Mutational analysis of a minibinder against a DUF2441 domain-containing protein

Target, a DUF2441 domain-containing protein from Enterobacterales: MITLYTVDRIGFYSQNKNPGLINRRLNQPELDGYIDSLFPDGISPHGIRYFWSSQCDAMLSSLELHLEMHRRALNPEKPSRMTSIFCCQTLEEALIFRQHHGEPGHPIYEVVCDESKIHIGDMETLKHGGSVLILSHHISLYWSGEDLREFDPNHQPFYEVLVPLPVTIGRQVA

Starting minibinder, 63 residues: MTKEERKIALVLAMSEAFKRLQRVQEKKDDGNGKDDEKYEKEIGRIKQEQLKLFKKVDKVNAE

Computed backbone of the complex, before any changes:
């Protein structure tokens, strides 16, 4: 068991300390069946936003689809971003994440989880520059838990942790 | 081709589709609203291609 830190940017965890996977219907039987075949136990809020919602940025939803396809094809033992919440390994990293991607008022909570069920990946590998081959290689590094420091000494990794739902949210620490 | 080789080929095809989508999105952004309907149609076509590639991986995994 390890302690991780999550930034609650949408205000869910003050009222729900036991978030789980979400099962939602579109009332379109063929799409509902397809979603059930892909994620039989449901999806995370991240998955709703980037995989299911028609309101998501086309580049971001495309990147998320590519990541999930790559996982299913080559790293099926890793937890899906579509069924996980995102954490940082340390409070210092969560504070940095909040500064760059959140707001000062967004709370940070502890999450205690089984370290055998998580994935730690460098989110900085998910840049979409370069060639087709470079993009595919960077996504492969994400799923292998590697980064670009071997190839670029100026690369500054920022590791995120995928924690599969359901989880228990602990105390607020910032 | 082996099962793994087919999966790698599909992943590379997805990466190519992503790069084409990126180029269309950049043109749309540079147009500042001009021809948005044309670019949204092309974005939609590329996203449908990506979904087809995703479904093919599922089929290969099920073999």
């Amino acid at each position: 068991m390890i302690t991780l830190y999550t930034v609650d940017r949408i205000g869910f965890y003050s009222q729900n300390k036991n978030p789980g996977l979400i099962n939602r219907r579109l009332n379109q039987p063929e799409l509902d069946g397809y979603i059930d075949s892909l994620f039989p136990d449901g999806i995370s809020p991240h998955g709703i936003r980037y995989f299911w919602s028609s309101q998501c940025d086309a580049m971001l939803s495309s990147l998320e689809l590519h990541l999930e396809m790559h996982r299913r094809a080559l790293n099926p033992e890793k937890p899906s971003r579509m069924t996980s919440i995102f954490c940082c390994q340390t409070l210092e990293e969560a504070l940095i994440f909040r500064q760059h991607h959140g707001e000062p008022g967004h709370p940070i909570y502890e999450v205690v989880c089984d370290e055998s069920k998580i994935h730690i990946g460098d989110m900085e590998t998910l840049k979409h520059g370069g060639s087709v081959l470079i993009l595919s290689h960077h996504i492969s590094l994400y799923w292998s838990g590697e980064d670009l420091r071997e190839f670029d000494p100026n690369h500054q990794p920022f590791y995120e942790v995928l924690v599969p739902l359901p989880v228990t949210i602990g105390r607020q620490v910032a | 081709m082996t099962k793994e080789e087919r999966k790698i080929a599909l992943v590379l095809a997805m990466s190519e589709a992503f790069k084409r989508l990126q180029r269309v999105q950049e043109k749309k952004d540079d147009g500042n609203g001009k021809d948005d309907e044309k670019y949204e149609k092309e974005i939609g076509r590329i996203k449908q291609e990506q979904l087809k590639l995703f479904k093919k991986v599922d089929k290969v995994n099920a073999e």

The site was largely helical, comprising target residues from A58 to L74, with Y34 and L38 on one flank and the loop and helix from H128 to S136 on the other. The binder approached it with two helices. All structures and outcomes are computational predictions, untested by experiment. Mutations refer to the binder, and each variant was compared with the parent sequence, the best design at that point.

The first variant was L21→Y + V57→Y. L21, in helix 1, had touched target M59, and V57, in helix 2, had rested against target M69, R72 and A73. The predicted change in binding was a large decrease, and the variant was dropped. No reliable pose emerged. Tyrosine may have been too bulky for the space around V57, but the mutations were not separated.

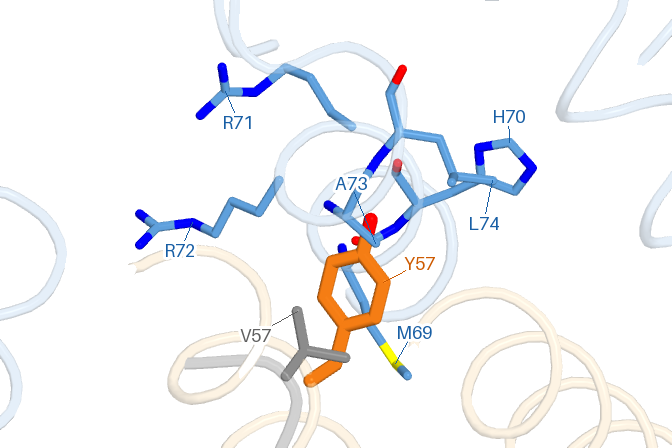
V57→Y, overlaid on the parent pose, is shown near target M69, R72 and A73, with the old side chain gray, the new one orange and target residues blue. Only one of the repeated predictions is pictured each time, with dashes for its possible hydrogen bonds; the text goes by what most predictions agree on, which may be fewer bonds.

M14→H replaced a helix 1 methionine lying against target L65, H66 and M69. This variant was predicted to bind less avidly than the parent sequence and was set aside. It could not be placed with confidence. A rigid, polar ring probably substituted poorly for a flexible, nonpolar chain.

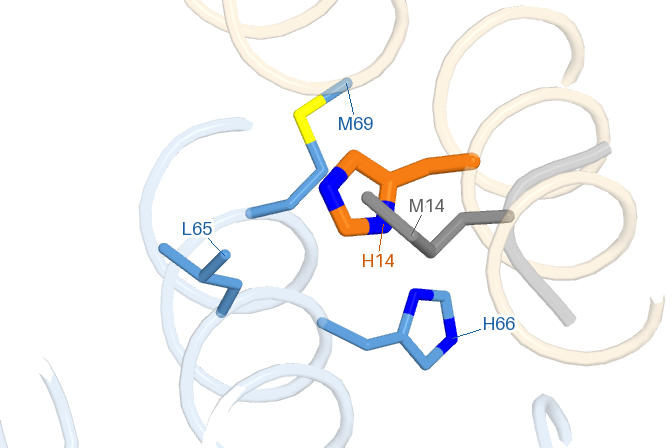
M14→H is shown with target L65, H66 and M69.

E16→A + L51→V altered a helix 1 glutamate touching target V132 and a helix 2 leucine grazing target Y34 and L65. The computed effect on binding was favorable, and this variant became the parent sequence. A16 still met V132, V51 brushed only L65, and binder I8 gained contact with target L74. Removing a charge beside a nonpolar valine may have helped, although neither mutation was tested alone.

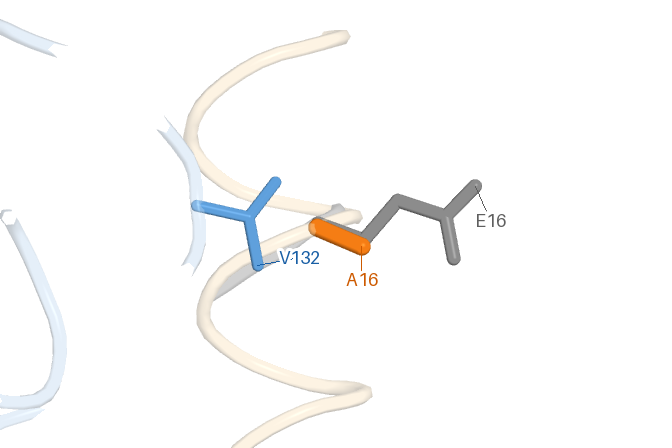
E16→A is shown beside target V132.

M14→L + F54→Y changed the methionine over target L65, H66 and M69, and a helix 2 phenylalanine nestled among target L38, L65, E68, M69 and R72. Predicted affinity fell sharply, and the parent sequence was retained. There was no dependable pose to inspect. Leucine's branching or tyrosine's added hydroxyl could have disturbed a close fit around L65 and M69.

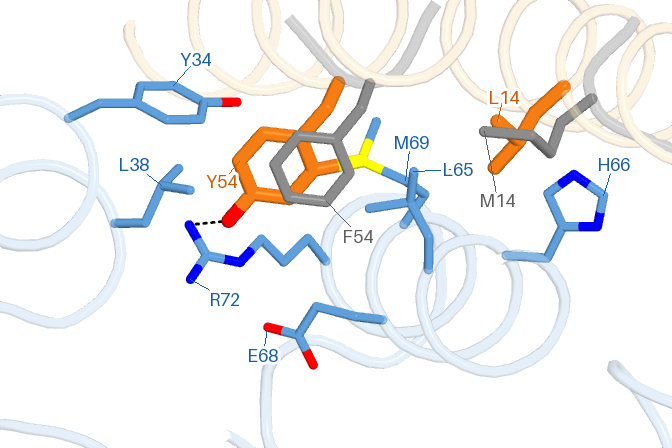
M14→L + F54→Y is shown with target L38, L65, H66, E68, M69 and R72.

In V11→L + K47→M, the helix 1 valine had contacted target H70, while the helix 2 lysine had just reached target A58 and S61. Modelled engagement of the target intensified greatly, and both mutations were carried forward. L11 spanned target M69, H70, A73 and L74, whereas M47 remained peripheral. Binder S15 exchanged a hydrogen bond to target H66 for one to the target V132 backbone, and binder I8 and L53 lost close contact with target L74 and M69, respectively. Fuller coverage of a largely nonpolar patch by leucine was a plausible explanation, though M47 may have contributed.

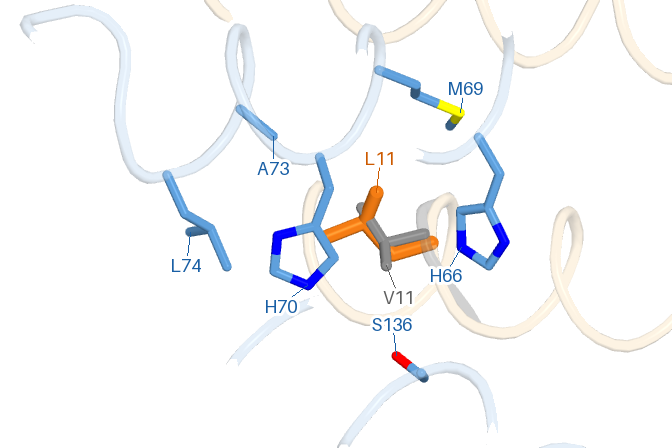
V11→L is shown with target M69, H70, A73 and L74.

M14→Y + Q50→L replaced the methionine against target L65, H66 and M69, and a helix 2 glutamine hydrogen-bonded to target S62. The computed result was a large decrease in binding, and neither mutation was kept. Y14 retained the same neighbors and bonded to the S62 backbone, while L50 only skimmed S62 and L65. The new bond apparently could not offset the ring's bulk, the loss of the glutamine's bond, or both.

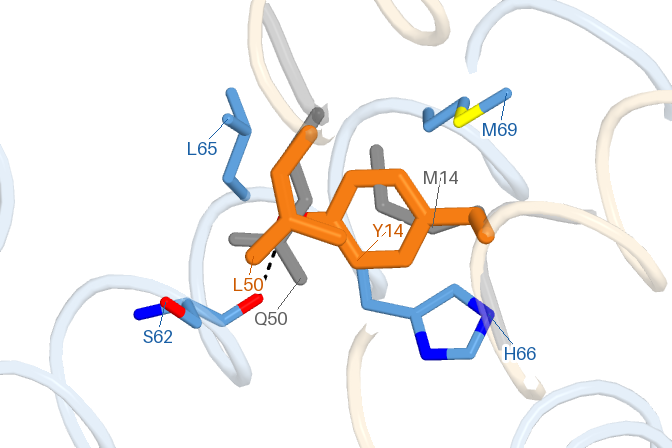
M14→Y + Q50→L is shown with target S62, L65, H66 and M69.

Q22→D + D58→W changed a helix 1 glutamine touching target M59 and a helix 2 aspartate salt-bridged to target R72. The variant was expected to bind less avidly than the parent sequence and was discarded. D22 still touched M59, while W58 lay against target S37 and L38. Losing the salt bridge may have cost more than the ring supplied, and a charge beside M59 may also have been unfavorable.

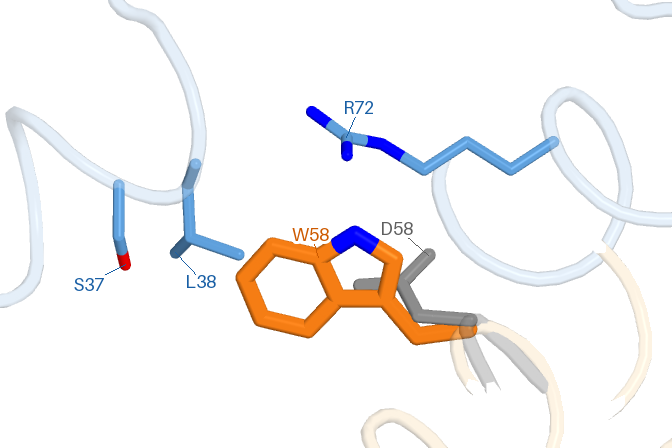
D58→W is shown with target S37, L38 and R72.

F18→I + F54→S removed two aromatic rings. F18, in helix 1, had contacted target M59, S62, L63 and L135, and F54 had sat among target L38, L65, E68, M69 and R72. The predicted effect on binding was strongly detrimental, so the parent sequence stood. I18 met target S62, H66 and L135, but S54 made only glancing contacts. Binder V51 gained target Y34, while binder S15 lost its bond to target V132 and binder Q25 left M59. The smaller side chains probably left nonpolar surface uncovered.

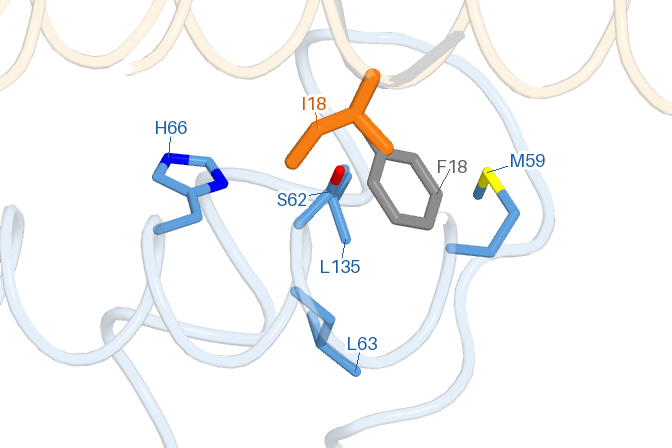
F18→I is shown with target M59, S62, L63, H66 and L135.

L53→E put a charge in place of a helix 2 leucine that now only grazed target M69. Computed affinity slipped, and the mutation was dropped. E53 made the same faint contact, so the contacts did not explain the loss. A carboxylate may have been poorly suited to the edge of a nonpolar patch.

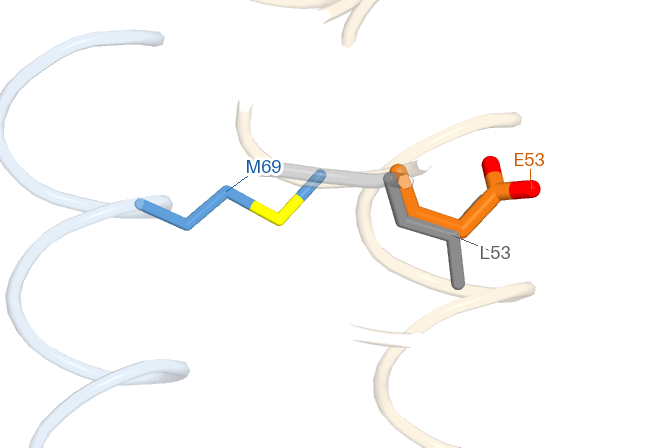
L53→E is shown beside target M69.

L21→F + F54→V enlarged the leucine on target M59 and shrank the phenylalanine among target L38, L65, E68, M69 and R72. Predicted engagement waned markedly, and the variant was not retained. F21 additionally reached target A58 and S62, whereas V54 lost L65 and E68. Other contacts shifted too: binder M14 left L65, and binder S15 switched its hydrogen bond from target V132 to S136. The result was consistent with a need for phenylalanine at position 54, although that position was never mutated alone.

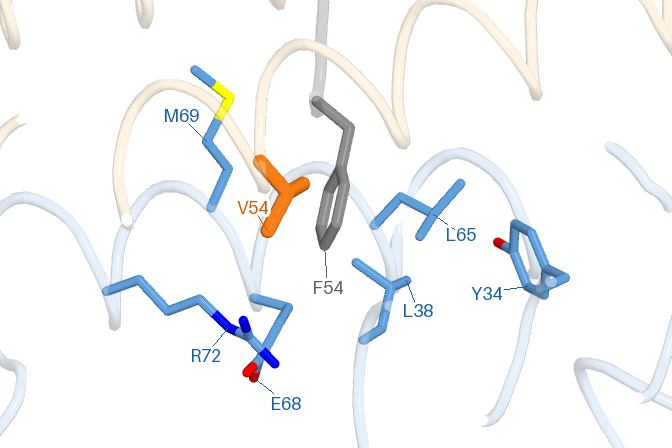
F54→V is shown with target L38, L65, E68, M69 and R72.

E4→R reversed the charge of a residue near the start of helix 1 that had no persistent target contact. The predicted change in binding was an increase, and this variant became the parent sequence. R4 leaned against target L74, and binder Q22 gained a hydrogen bond to the target H128 backbone. Arginine's long aliphatic stem probably extended the interface, as no new salt bridge appeared.

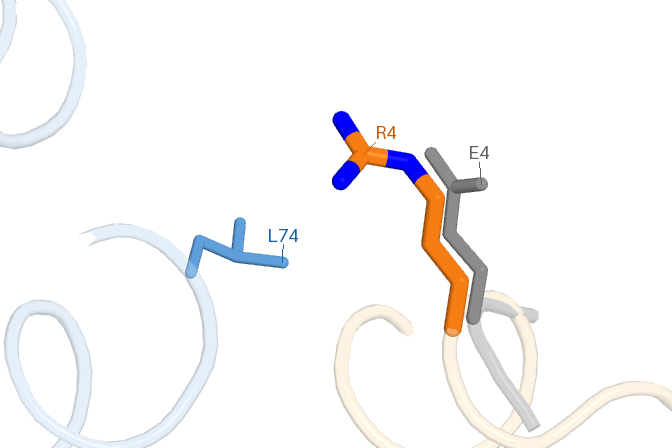
E4→R is shown beside target L74.

L10→V + S15→Y altered helix 1, where L10 had brushed target M69 and S15 had sat against target V132, hydrogen-bonded to its backbone. The variant was predicted to bind far less avidly than the parent sequence and was set aside. Its pose was uncertain. Tyrosine probably could not fit where serine approached so closely, and valine's lower helix propensity may have added to the cost.

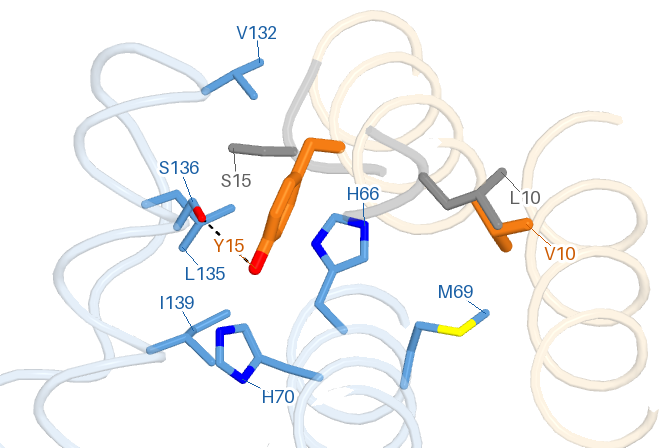
L10→V + S15→Y is shown with target H66, M69, V132, L135 and S136.

Q25→R + N61→L replaced a helix 1 glutamine on target M59 and a helix 2 asparagine hydrogen-bonded to the target R72 backbone. The modelled effect on binding was detrimental, and the parent sequence was kept. R25 retained M59 and formed a salt bridge with target D57, while L61 touched R72 without the bond. Binder R4, F54 and V57 lost contact with target L74, R72 and A73, respectively. These losses seemingly outweighed the new salt bridge.

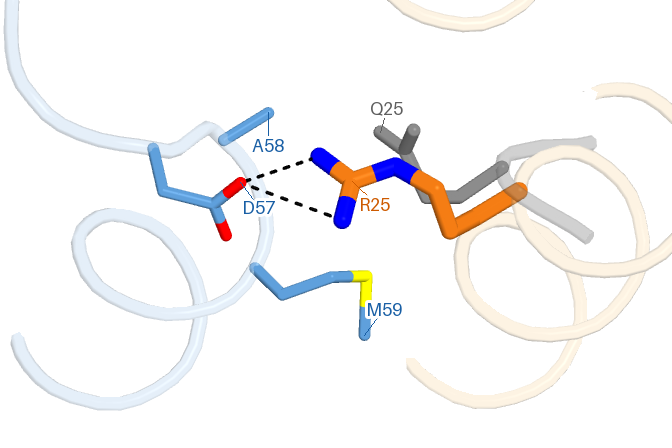
Q25→R is shown with target D57, A58 and M59.

L11→S shortened the leucine spanning target M69, H70, A73 and L74. Predicted affinity dropped steeply, and leucine was retained. S11 only skirted target H66, M69, H70 and S136, although binder I8 and S15 picked up contacts with L74 and S136, respectively. This single mutation supported the inference that position 11 needed nonpolar bulk.

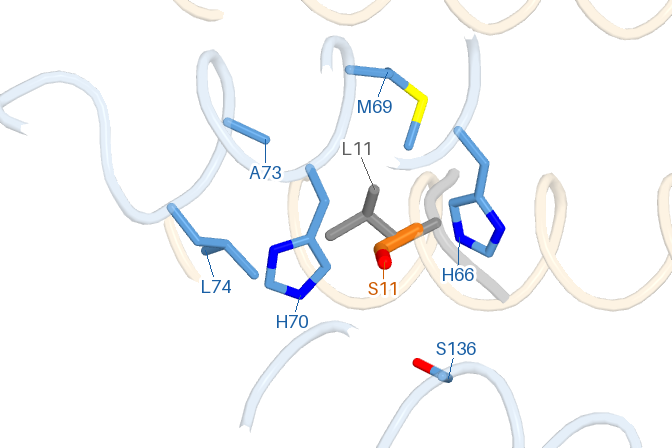
L11→S is shown with target M69, H70, A73 and L74.

L53→M replaced the leucine in marginal contact with target M69. Computed engagement persisted essentially unchanged, and the mutation was not adopted. M53 touched M69 just as lightly. Together with the glutamate result, this suggested that nonpolar character mattered more here than exact shape.

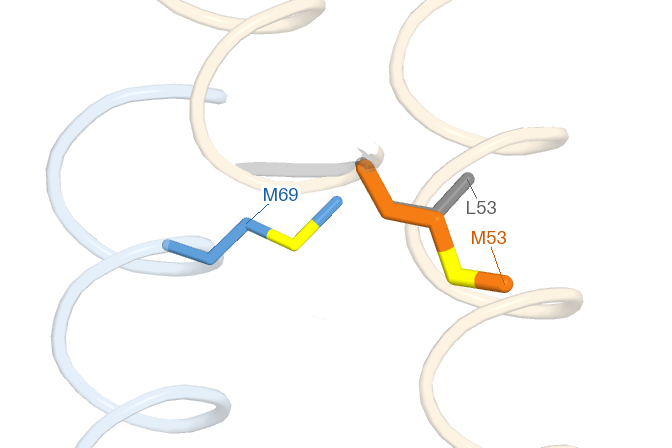
L53→M is shown beside target M69.

K41→R + E42→Q changed two helix 2 residues that made no lasting contact with the target. No appreciable change in binding was predicted, and the parent sequence stayed. The new side chains also remained clear of the target, which probably explained the neutral result.

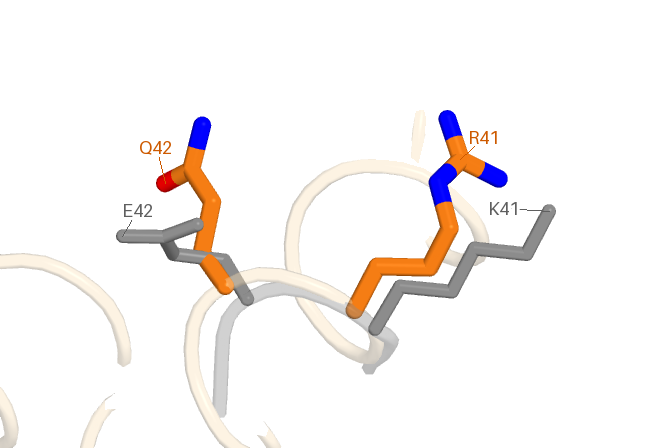
K41→R + E42→Q is shown with no target residue near enough to draw.

R4→W + N61→Y replaced the arginine against target L74 and the asparagine bonded to the target R72 backbone. The predicted effect on binding was severely detrimental, and the variant was dropped. W4 scarcely reached L74, which binder I8 now contacted, and Y61 lay against target R72 and P76 without the hydrogen bond. Both variants lacking N61 lost this bond, suggesting that it mattered, but each carried a second mutation and also weakened the contact at position 4.

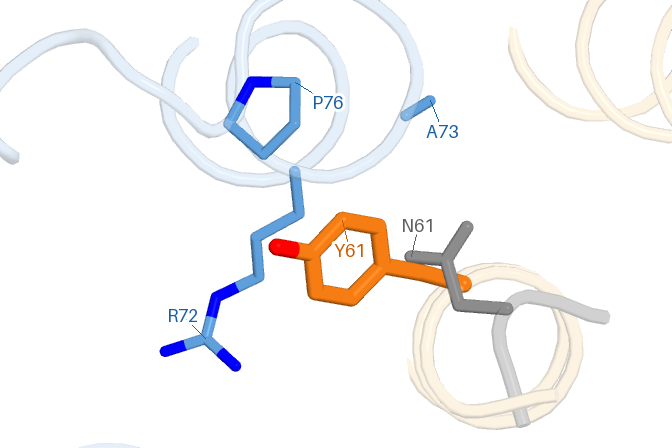
N61→Y is shown with target R72, A73 and P76.

The best design carried E4→R + V11→L + E16→A + K47→M + L51→V. It had a confidently modelled interface and was predicted to bind far better than the starting design.

Final sequence: MTKRERKIALLLAMSAAFKRLQRVQEKKDDGNGKDDEKYEKEIGRIMQEQVKLFKKVDKVNAE

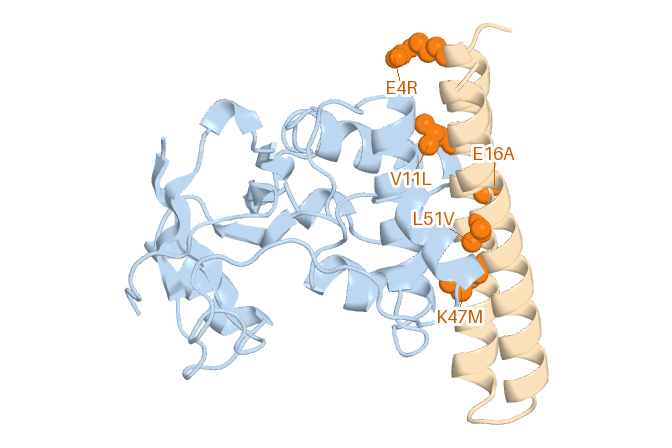
The final complex is shown with the target pale blue, the binder pale orange and side chains that differ from the start as orange spheres.

Overall, the predictions favored a binder that covered the target helix from M59 to L74 with closely fitted nonpolar side chains. Single mutations supported leucine at binder position 11, methionine at 14, a nonpolar residue at 53 and arginine at 4. Contacts and paired mutations pointed less directly to phenylalanine at 18 and 54, aliphatic residues at 21 and 57, and small residues at 15 and 16 beside target V132. Around this core, binder K7, S15, K19, Q22 and N61 hydrogen-bonded to the target backbone, Q50 bonded to target S62, and D58 paired with target R72. The predictions disfavored variants that shrank the core side chains or made them polar, put aromatic rings at positions 14, 15, 21 or 57, or traded the polar links at 50, 58 and 61 for hydrophobic bulk.